# Editing a nanobody against a TIR domain-containing protein

Our target is a TIR domain-containing protein, or one domain of it: MGMKKQVFLSFSAEDLLQVRGLRLLKDNPNLELDFYDESIREVIDSKDADYIKRVIREKIRRSSVTVCLIGETTYKSKWVDWELETSDQEGNKIIVMALKGIDSAVLPKFAKENDMTFYEWNPELFAKLI

Our starting nanobody, numbered sequentially rather than by an antibody scheme: QVQLQESGGGLVQAGGSLRLSCAASGSNFRIYEMGWYRQAPGKEREQVAGITSKGITYYADSVKGRFTISRDNDTVYLQMNSLKPEDTAVYYCAAFVTPDEDDSRLRRYWGQGTQVTVSS

Backbone model:
């Protein structure tokens, strides 16, 4: 049995294809990456979102680390803000890292309000921080 | 506007040391991360080292154990020891900065670069 680090990825739905590319690279034997892998989500405050929240909370609970991957639209995502707040409530370590190619970014509200450390894209550092 | 100014480059023999400095200047800015990149002729620019606002450092594998990044306020340093000819490159300071305290958008800024040449 390997000692894989269980990592939850939080990101804007618009970045899903790039994040799936990271999953294709998760042949790394030391990592298990998890995330809500759907391109379309319900509005977060609707009753239809309650199931999605339960699924995501369980993924966060199984993880020890949450990594927020910053793209162009991440700051607009209420789901990202909710996932970060939920990750904090569950006691996960939270890492905020820009996706590759990002030269301009706005931090999600939760990350800014909590003065979280910002990292630029670095896959070797990603592996070390988790 | 924020400006980054590098200094400390030069010619050194293999095995030698250099210390690079980069000062950020401007008004009403906040720095989230500073770091160093390098670019050798005909190659892509690569990340060398970085340091966050809370002092967390990271390094490329090719320089780990030989280079040390440190930061004092708005100035970042790169101590380069045991230099090799393959370290020859233009070294660029970079920073992620909000150029106005009320601006919530971080932007990457670059210095003009400083040449480091390591002779065999």
């Amino acid at each position: 049995m390997g000692m894989k680090k269980q990592v939850f990825l939080s990101f804007s739905a618009e970045d899903l294809l790039q994040v799936r590319g990271l999953r294709l690279l998760k042949d790394n034997p030391n990592l298990e990456l998890d995330f809500y892998d759907e391109s379309i989500r319900e509005v977060i405050d609707s009753k239809d979102a309650d199931y999605i929240k339960r699924v995501i909370r369980e993924k966060i609970r199984r993880s020890s680390v949450t990594v927020c991957l910053i793209g162009e639209t991440t700051y607009k995502s209420k789901w990202v803000d909710w996932e970060l707040e939920t990750s904090d409530q569950e006691g996960n370590k939270i890492i905020v890292m820009a996706l590759k190619g990002i030269d301009s970014a706005v931090l999600p509200k939760f990350a800014k309000e909590n003065d979280m450390t910002f990292y630029e894209w670095n896959p070797e550092l990603f592996a070390k921080l988790i | 506007q924020v400006q980054l100014q590098e200094s400390g480059g030069g010619l050194v023999q293999a095995g030698g040391s250099l210390r690079l400095s980069c000062a950020a200047s401007g008004s009403n800015f906040r720095i989230y991360e500073m770091g160093w990149y390098r670019q050798a002729p005909g190659k892509e620019r690569e990340q060398v080292a970085g340091i966050t606002s809370k002092g967390i450092t990271y390094y490329a594998d090719s320089v780990k154990g030989r280079f040390t990044i440190s930061r004092d306020n708005d100035t970042v340093y790169l101590q380069m020891n045991s230099l090799k000819p393959e370290d020859t490159a233009v070294y660029y300071c970079a920073a992620f900065v909000t150029p106005d305290e009320d601006d919530s958008r971080l932007r990457r800024y670059w210095g003009q670069g400083t040449q480091v040449t390591v002779s065999s």

Nobody has measured binding here; every structure and outcome is a computed prediction.

## Trial 1: proline 99 to glutamate

This CDR3 edit brings a predicted gain, so it enters the template, our running best design. Neither residue keeps a contact with the target. Elsewhere, the binder's Thr52 and Ile56 shift onto target Leu125, but the contacts offer no direct explanation.

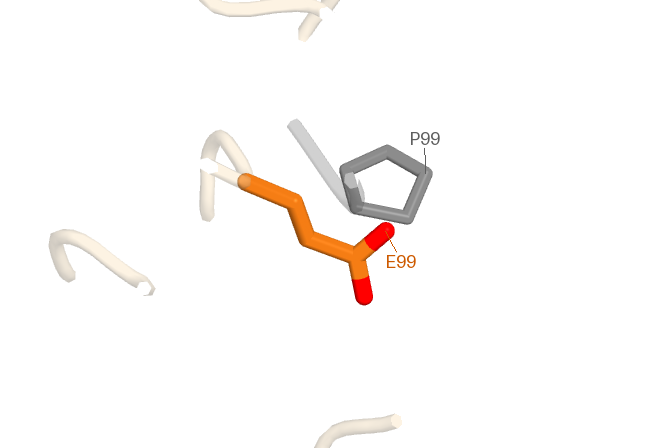
Proline 99 to glutamate, old side chain gray and new orange, with no target residue (otherwise blue) near enough to draw. The close-ups each come from a single predicted structure, whose polar contacts are dashed; only those that persist from model to model count as bonds in the text.

## Trial 2: serine 104 to valine, arginine 108 to tryptophan

The pair ranks far worse, and we keep the template. There, the binder's Ser104 pairs its backbone with target Leu107, while Arg108 forms salt bridges to target Asp103 and Glu120. The variant cannot be placed reliably. Tryptophan cannot balance those acids, a plausible cause, though valine may contribute.

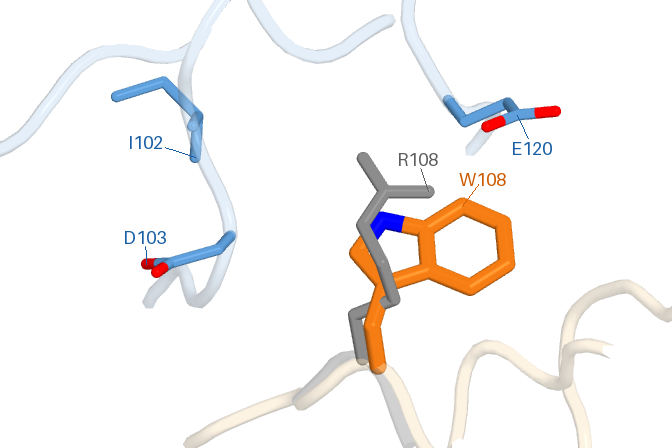
Arginine 108 to tryptophan, with target Ile102, Asp103 and Glu120.

## Trial 3: tyrosine 32 to phenylalanine, leucine 106 to glycine

Here we get a large predicted loss. In the template, Tyr32 rests on target Thr117 and Phe118, and Leu106 lies against target Leu107 and Phe118. The variant's position is uncertain. Glycine probably removes hydrophobic cover and loosens CDR3, but we cannot separate that from the missing tyrosine hydroxyl.

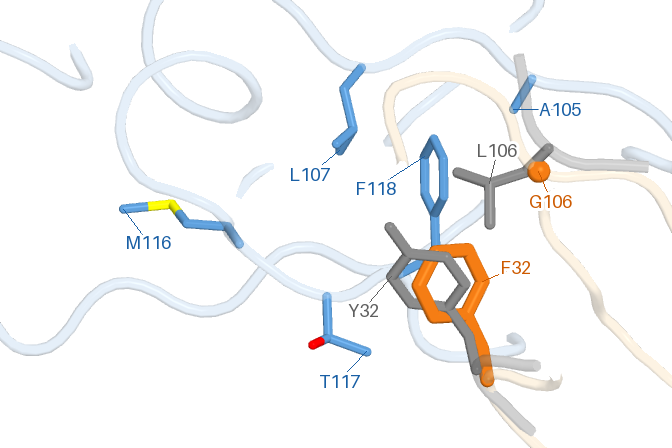
Leucine 106 to glycine and tyrosine 32 to phenylalanine, with target Leu107, Thr117 and Phe118.

## Trial 4: arginine 30 to tyrosine, arginine 108 to lysine

This variant underperforms in silico. Binder position 30 loses its salt bridge to target Asp115. Lys108 still bridges to target Glu120, but gives up the bridge to Asp103 and the hydrogen bond to Ile102's backbone. Both edits remove a charge pair, so either could be responsible.

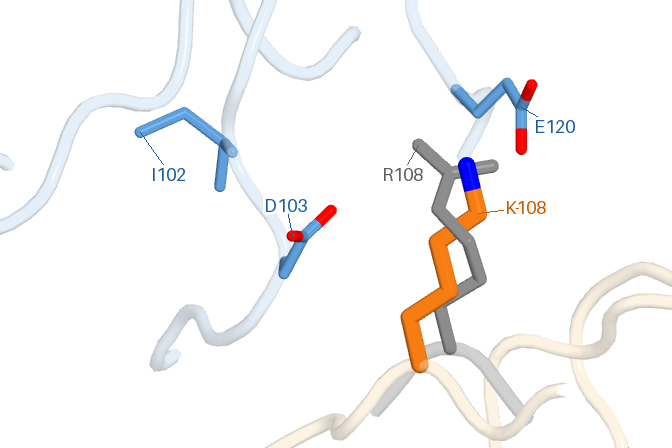
Arginine 108 to lysine, with target Ile102, Asp103 and Glu120.

## Trial 5: glutamate 33 to lysine, lysine 54 to arginine, phenylalanine 96 to tyrosine, arginine 107 to lysine

With these edits, the nanobody is predicted to bind far worse. The template's Glu33 sits near target Glu120, so lysine might seem a natural partner. Its Phe96 meets target Asp103, Phe118 and Glu120, while Lys54 and Arg107 only graze the surface. With no dependable model of the new complex, the cause stays open.

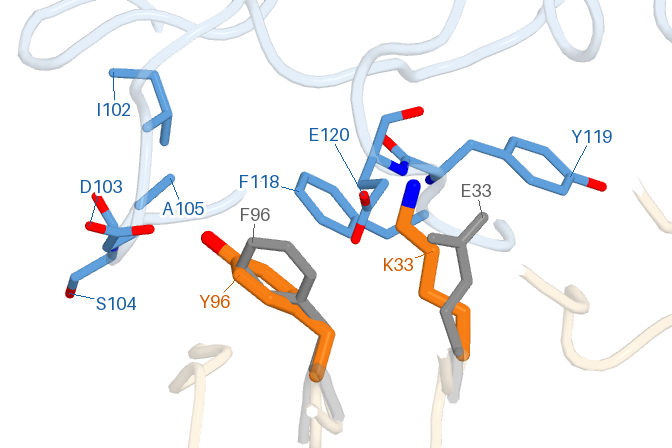
Glutamate 33 to lysine and phenylalanine 96 to tyrosine, overlaid on the template's pose, with target Asp103, Phe118 and Glu120.

## Trial 6: arginine 105 to leucine

On its own, this edit is predicted to be harmful. The binder's Arg105 hydrogen-bonds to target Ser104 and leans on Val106; leucine scarcely reaches either. A shorter side chain without a hydrogen-bond donor seems a poorer match for this partly polar stretch.

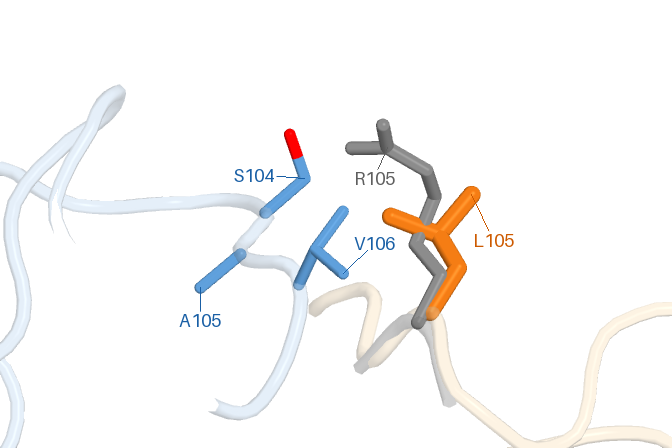
Arginine 105 to leucine, with target Ser104, Ala105 and Val106.

## Trial 7: serine 53 to asparagine, tyrosine 58 to tryptophan, arginine 105 to tyrosine, leucine 106 to methionine

The combination ranks worse. On the binder, Asn53 loses a faint contact with target Thr117, and Trp58 keeps target Asn122 and Leu125 but leaves Glu124. Tyr105 and Met106 each give up a hydrogen bond to target Ser104, although methionine preserves the hydrophobic packing. Several small losses may be adding up.

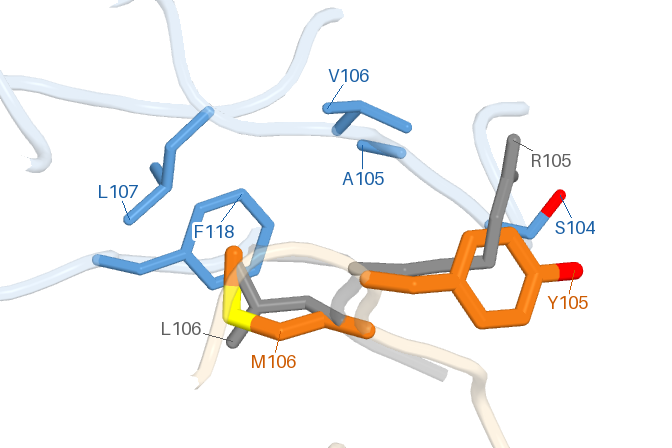
Leucine 106 to methionine and arginine 105 to tyrosine, with target Ser104, Val106, Leu107 and Phe118.

## Trial 8: glutamate 33 to leucine, valine 97 to alanine, threonine 98 to serine, serine 104 to glycine

This variant outperforms the template in silico, and we carry all four edits forward. The binder's Leu33 keeps glutamate's packing against target Tyr119 and Glu120 without putting two negative charges together, and its Tyr58 gains a hydrogen bond to that same Glu120. Binder positions 97 and 98 still make no lasting contact, while Gly104 loosens its hold on target Leu107 and Lys112. Relief of repulsion is a reasonable inference, though no edit is isolated.

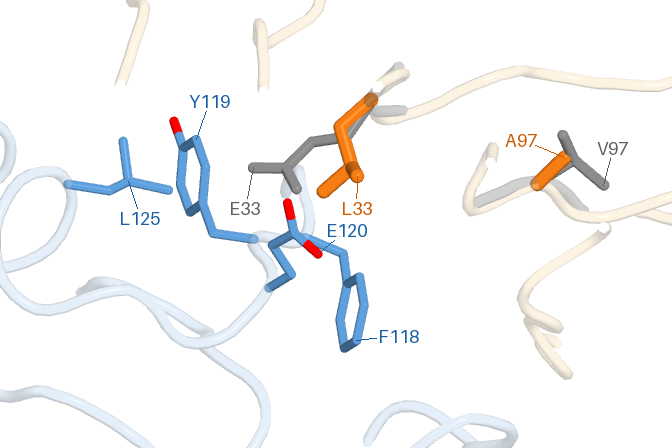
Glutamate 33 to leucine and valine 97 to alanine, with target Phe118, Tyr119 and Glu120.

## Trial 9: glutamate 101 to arginine, aspartate 103 to serine

Together these are predicted to be helpful, and both join the template. Binder position 101 has no stable contact before or after, and the new Ser103 merely brushes target Lys112. The contacts explain little; perhaps a less negative CDR3 suits a site with several acids.

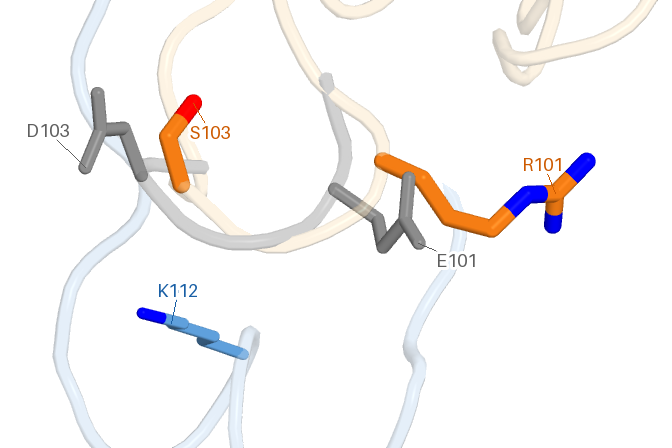
Aspartate 103 to serine and glutamate 101 to arginine, with target Lys112.

## Trial 10: isoleucine 56 to valine, tyrosine 58 to glutamate, tyrosine 59 to leucine, arginine 107 to leucine

The predicted loss is large. The binder's Glu58 gains a salt bridge to target Lys128, but surrenders tyrosine's hydrogen bond to Glu120 and its packing on Asn122, Glu124 and Leu125. Val56 moves from target Leu125 and Lys128 to Tyr119, Leu59 loses a backbone hydrogen bond to target Glu124, and binder Leu107 still meets target Ser104. One new charge pair apparently cannot replace that broad grip on the target's helix.

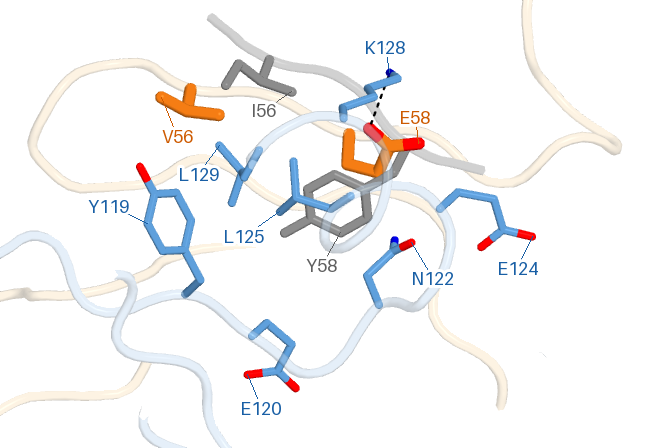
Tyrosine 58 to glutamate and isoleucine 56 to valine, with target Glu120, Leu125 and Lys128.

## Trial 11: tyrosine 32 to lysine

This CDR1 variant is predicted to bind worse. Tyrosine covers target Thr117 and Phe118, whereas lysine finds no steady partner, and the binder's Arg30 loses its bridge to target Asp115. The ring may both supply packing and hold its loop in place.

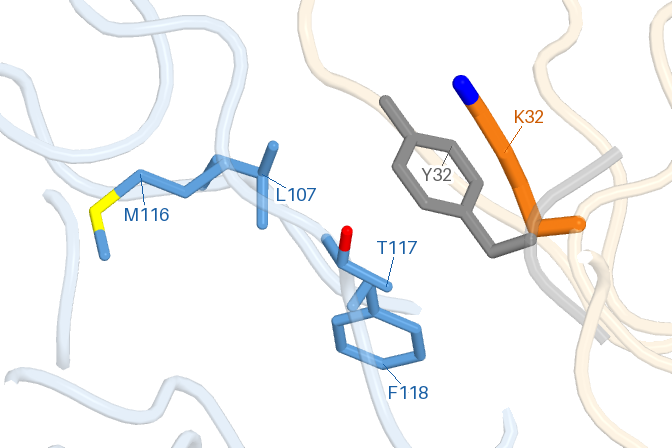
Tyrosine 32 to lysine, with target Thr117 and Phe118.

## Trial 12: isoleucine 56 to methionine, phenylalanine 96 to tryptophan

In silico, the pair underperforms. The binder's Trp96 keeps phenylalanine's partners and adds target Ile102, while Met56 trades target Leu125 and Lys128 for Tyr119 and Leu129. Either the bulkier ring or the displaced packing could carry the cost.

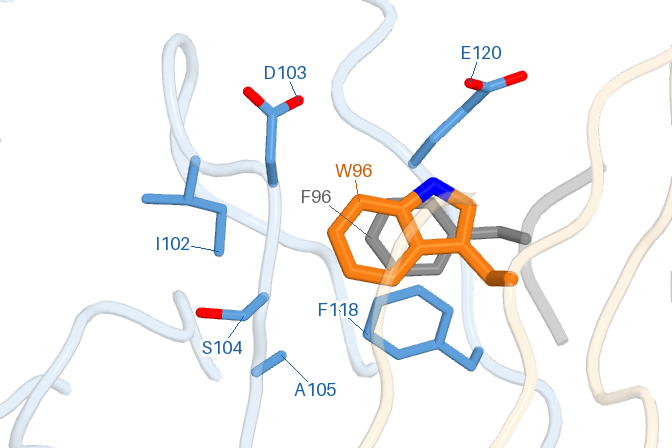
Phenylalanine 96 to tryptophan, with target Ile102, Asp103, Ser104 and Phe118.

## Trial 13: tyrosine 58 to isoleucine, phenylalanine 96 to histidine

These edits rank far worse, leaving no trustworthy binding geometry. Isoleucine lacks the hydroxyl that the template's Tyr58 offers target Glu120, and histidine puts a smaller, more polar ring where Phe96 meets target Phe118. Two patches may be weakening at once.

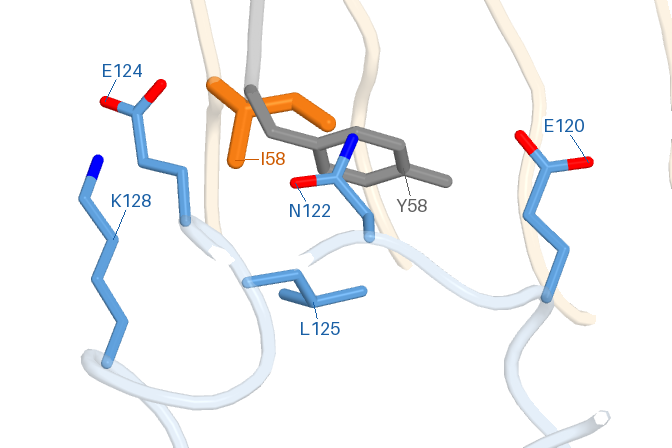
Tyrosine 58 to isoleucine, with target Glu120, Asn122, Glu124 and Leu125.

## Trial 14: tyrosine 58 to asparagine, phenylalanine 96 to tyrosine, aspartate 102 to glycine, arginine 108 to valine

We see another large predicted loss, with no convincing placement. Besides altering the same two binder rings, these edits remove Arg108's charge, which pairs with target Asp103 and Glu120, and change Asp102, whose backbone bonds to target Lys112. We cannot assign individual blame.

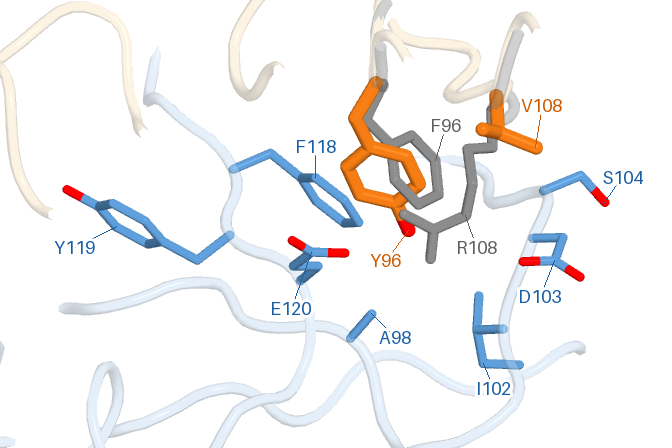
Phenylalanine 96 to tyrosine and arginine 108 to valine, overlaid on the template's pose, with target Asp103, Phe118 and Glu120.

## Trial 15: tyrosine 58 to valine

This single edit is predicted to be very harmful. Valine still touches target Asn122, Glu124 and Leu125, but loses both the hydrogen bond and the packing with Glu120. The binder's Tyr59 also loses its backbone bond to target Glu124. Now position 58 is isolated, and tyrosine's reach and hydroxyl are the likely assets.

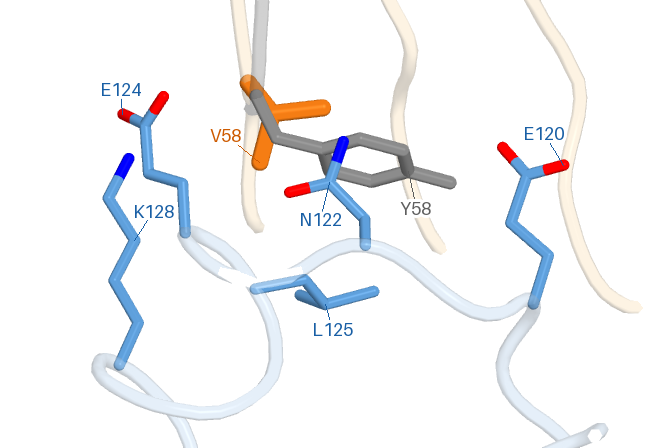
Tyrosine 58 to valine, with target Glu120, Asn122, Glu124 and Leu125.

## Trial 16: leucine 33 to tyrosine, serine 53 to asparagine

The result is a predicted loss. The binder's Tyr33 keeps target Glu120 but leaves Tyr119, and its Gln47 stops hydrogen-bonding to Glu120. Asn53, like serine, only skims target Thr117. The larger ring may disturb its neighbors, though asparagine could share the blame.

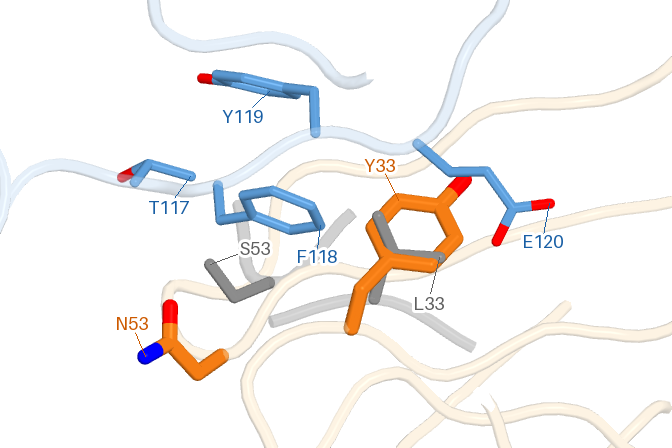
Leucine 33 to tyrosine and serine 53 to asparagine, with target Thr117, Tyr119 and Glu120.

## Trial 17: leucine 33 to glycine, serine 103 to aspartate

This pair is predicted to be harmless, ranking about level, so the template stays. The binder's Gly33 gives up contact with target Tyr119 and Glu120, while its Phe96 picks up Glu120. Binder position 103 still just grazes target Lys112. Unless the edits offset each other, leucine's packing looks dispensable, suggesting that removing glutamate matters more than adding leucine.

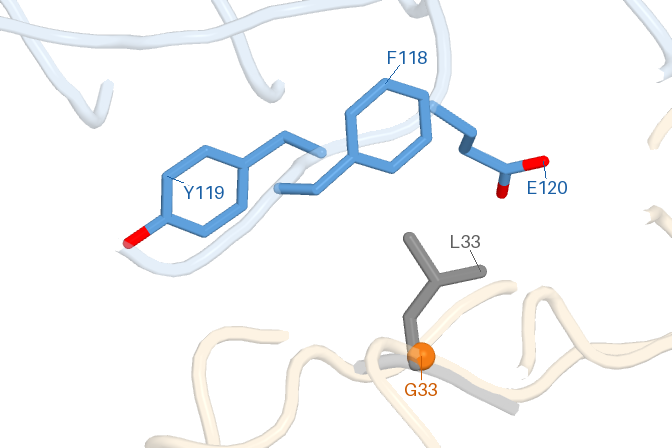
Leucine 33 to glycine, with target Phe118, Tyr119 and Glu120.

## The final design and what this target wants

The best design comes from trial 9 and ranks far better than the start. It carries Leu33, Ala97, Ser98, Glu99, Arg101, Ser103 and Gly104.

Here is its sequence: QVQLQESGGGLVQAGGSLRLSCAASGSNFRIYLMGWYRQAPGKEREQVAGITSKGITYYADSVKGRFTISRDNDTVYLQMNSLKPEDTAVYYCAAFASEDRDSGRLRRYWGQGTQVTVSS

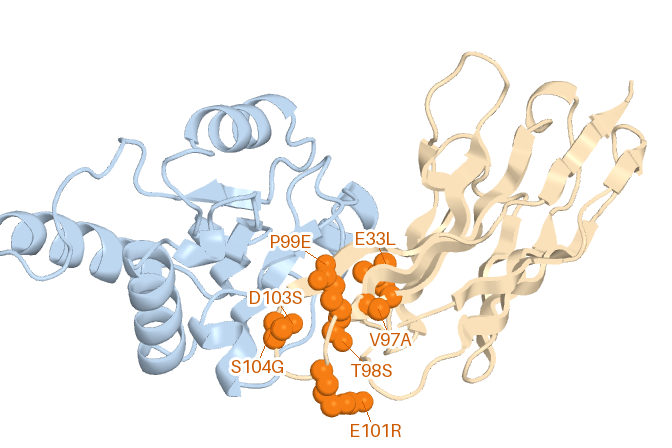
The final complex, target pale blue and binder pale orange, with side chains that differ from the start as orange spheres.

So what do the predictions favor? First, partners for the target's acids. Binder Tyr37, Gln47 and Tyr58 hydrogen-bond to target Glu120, with the clearest evidence for tyrosine at 58. Binder Arg108 bridges target Asp103 and Glu120, and binder Arg30 pairs with target Asp115.

Second, they favor well-fitted aromatic and hydrophobic side chains: binder Tyr32, Phe96 and Leu106 around target Phe118, and binder Ile56 against the target's helix. Of these, only Tyr32 is tested alone. CDR3 also pairs its backbone with the target's, and prefers arginine to leucine at binder position 105.

Finally, they favor a neutral, modestly sized residue at binder position 33, and possibly a less acidic CDR3 tip. They argue against shortening Tyr58, replacing Tyr32 with lysine, removing the salt-bridging arginines, or assuming that a larger ring will fit better.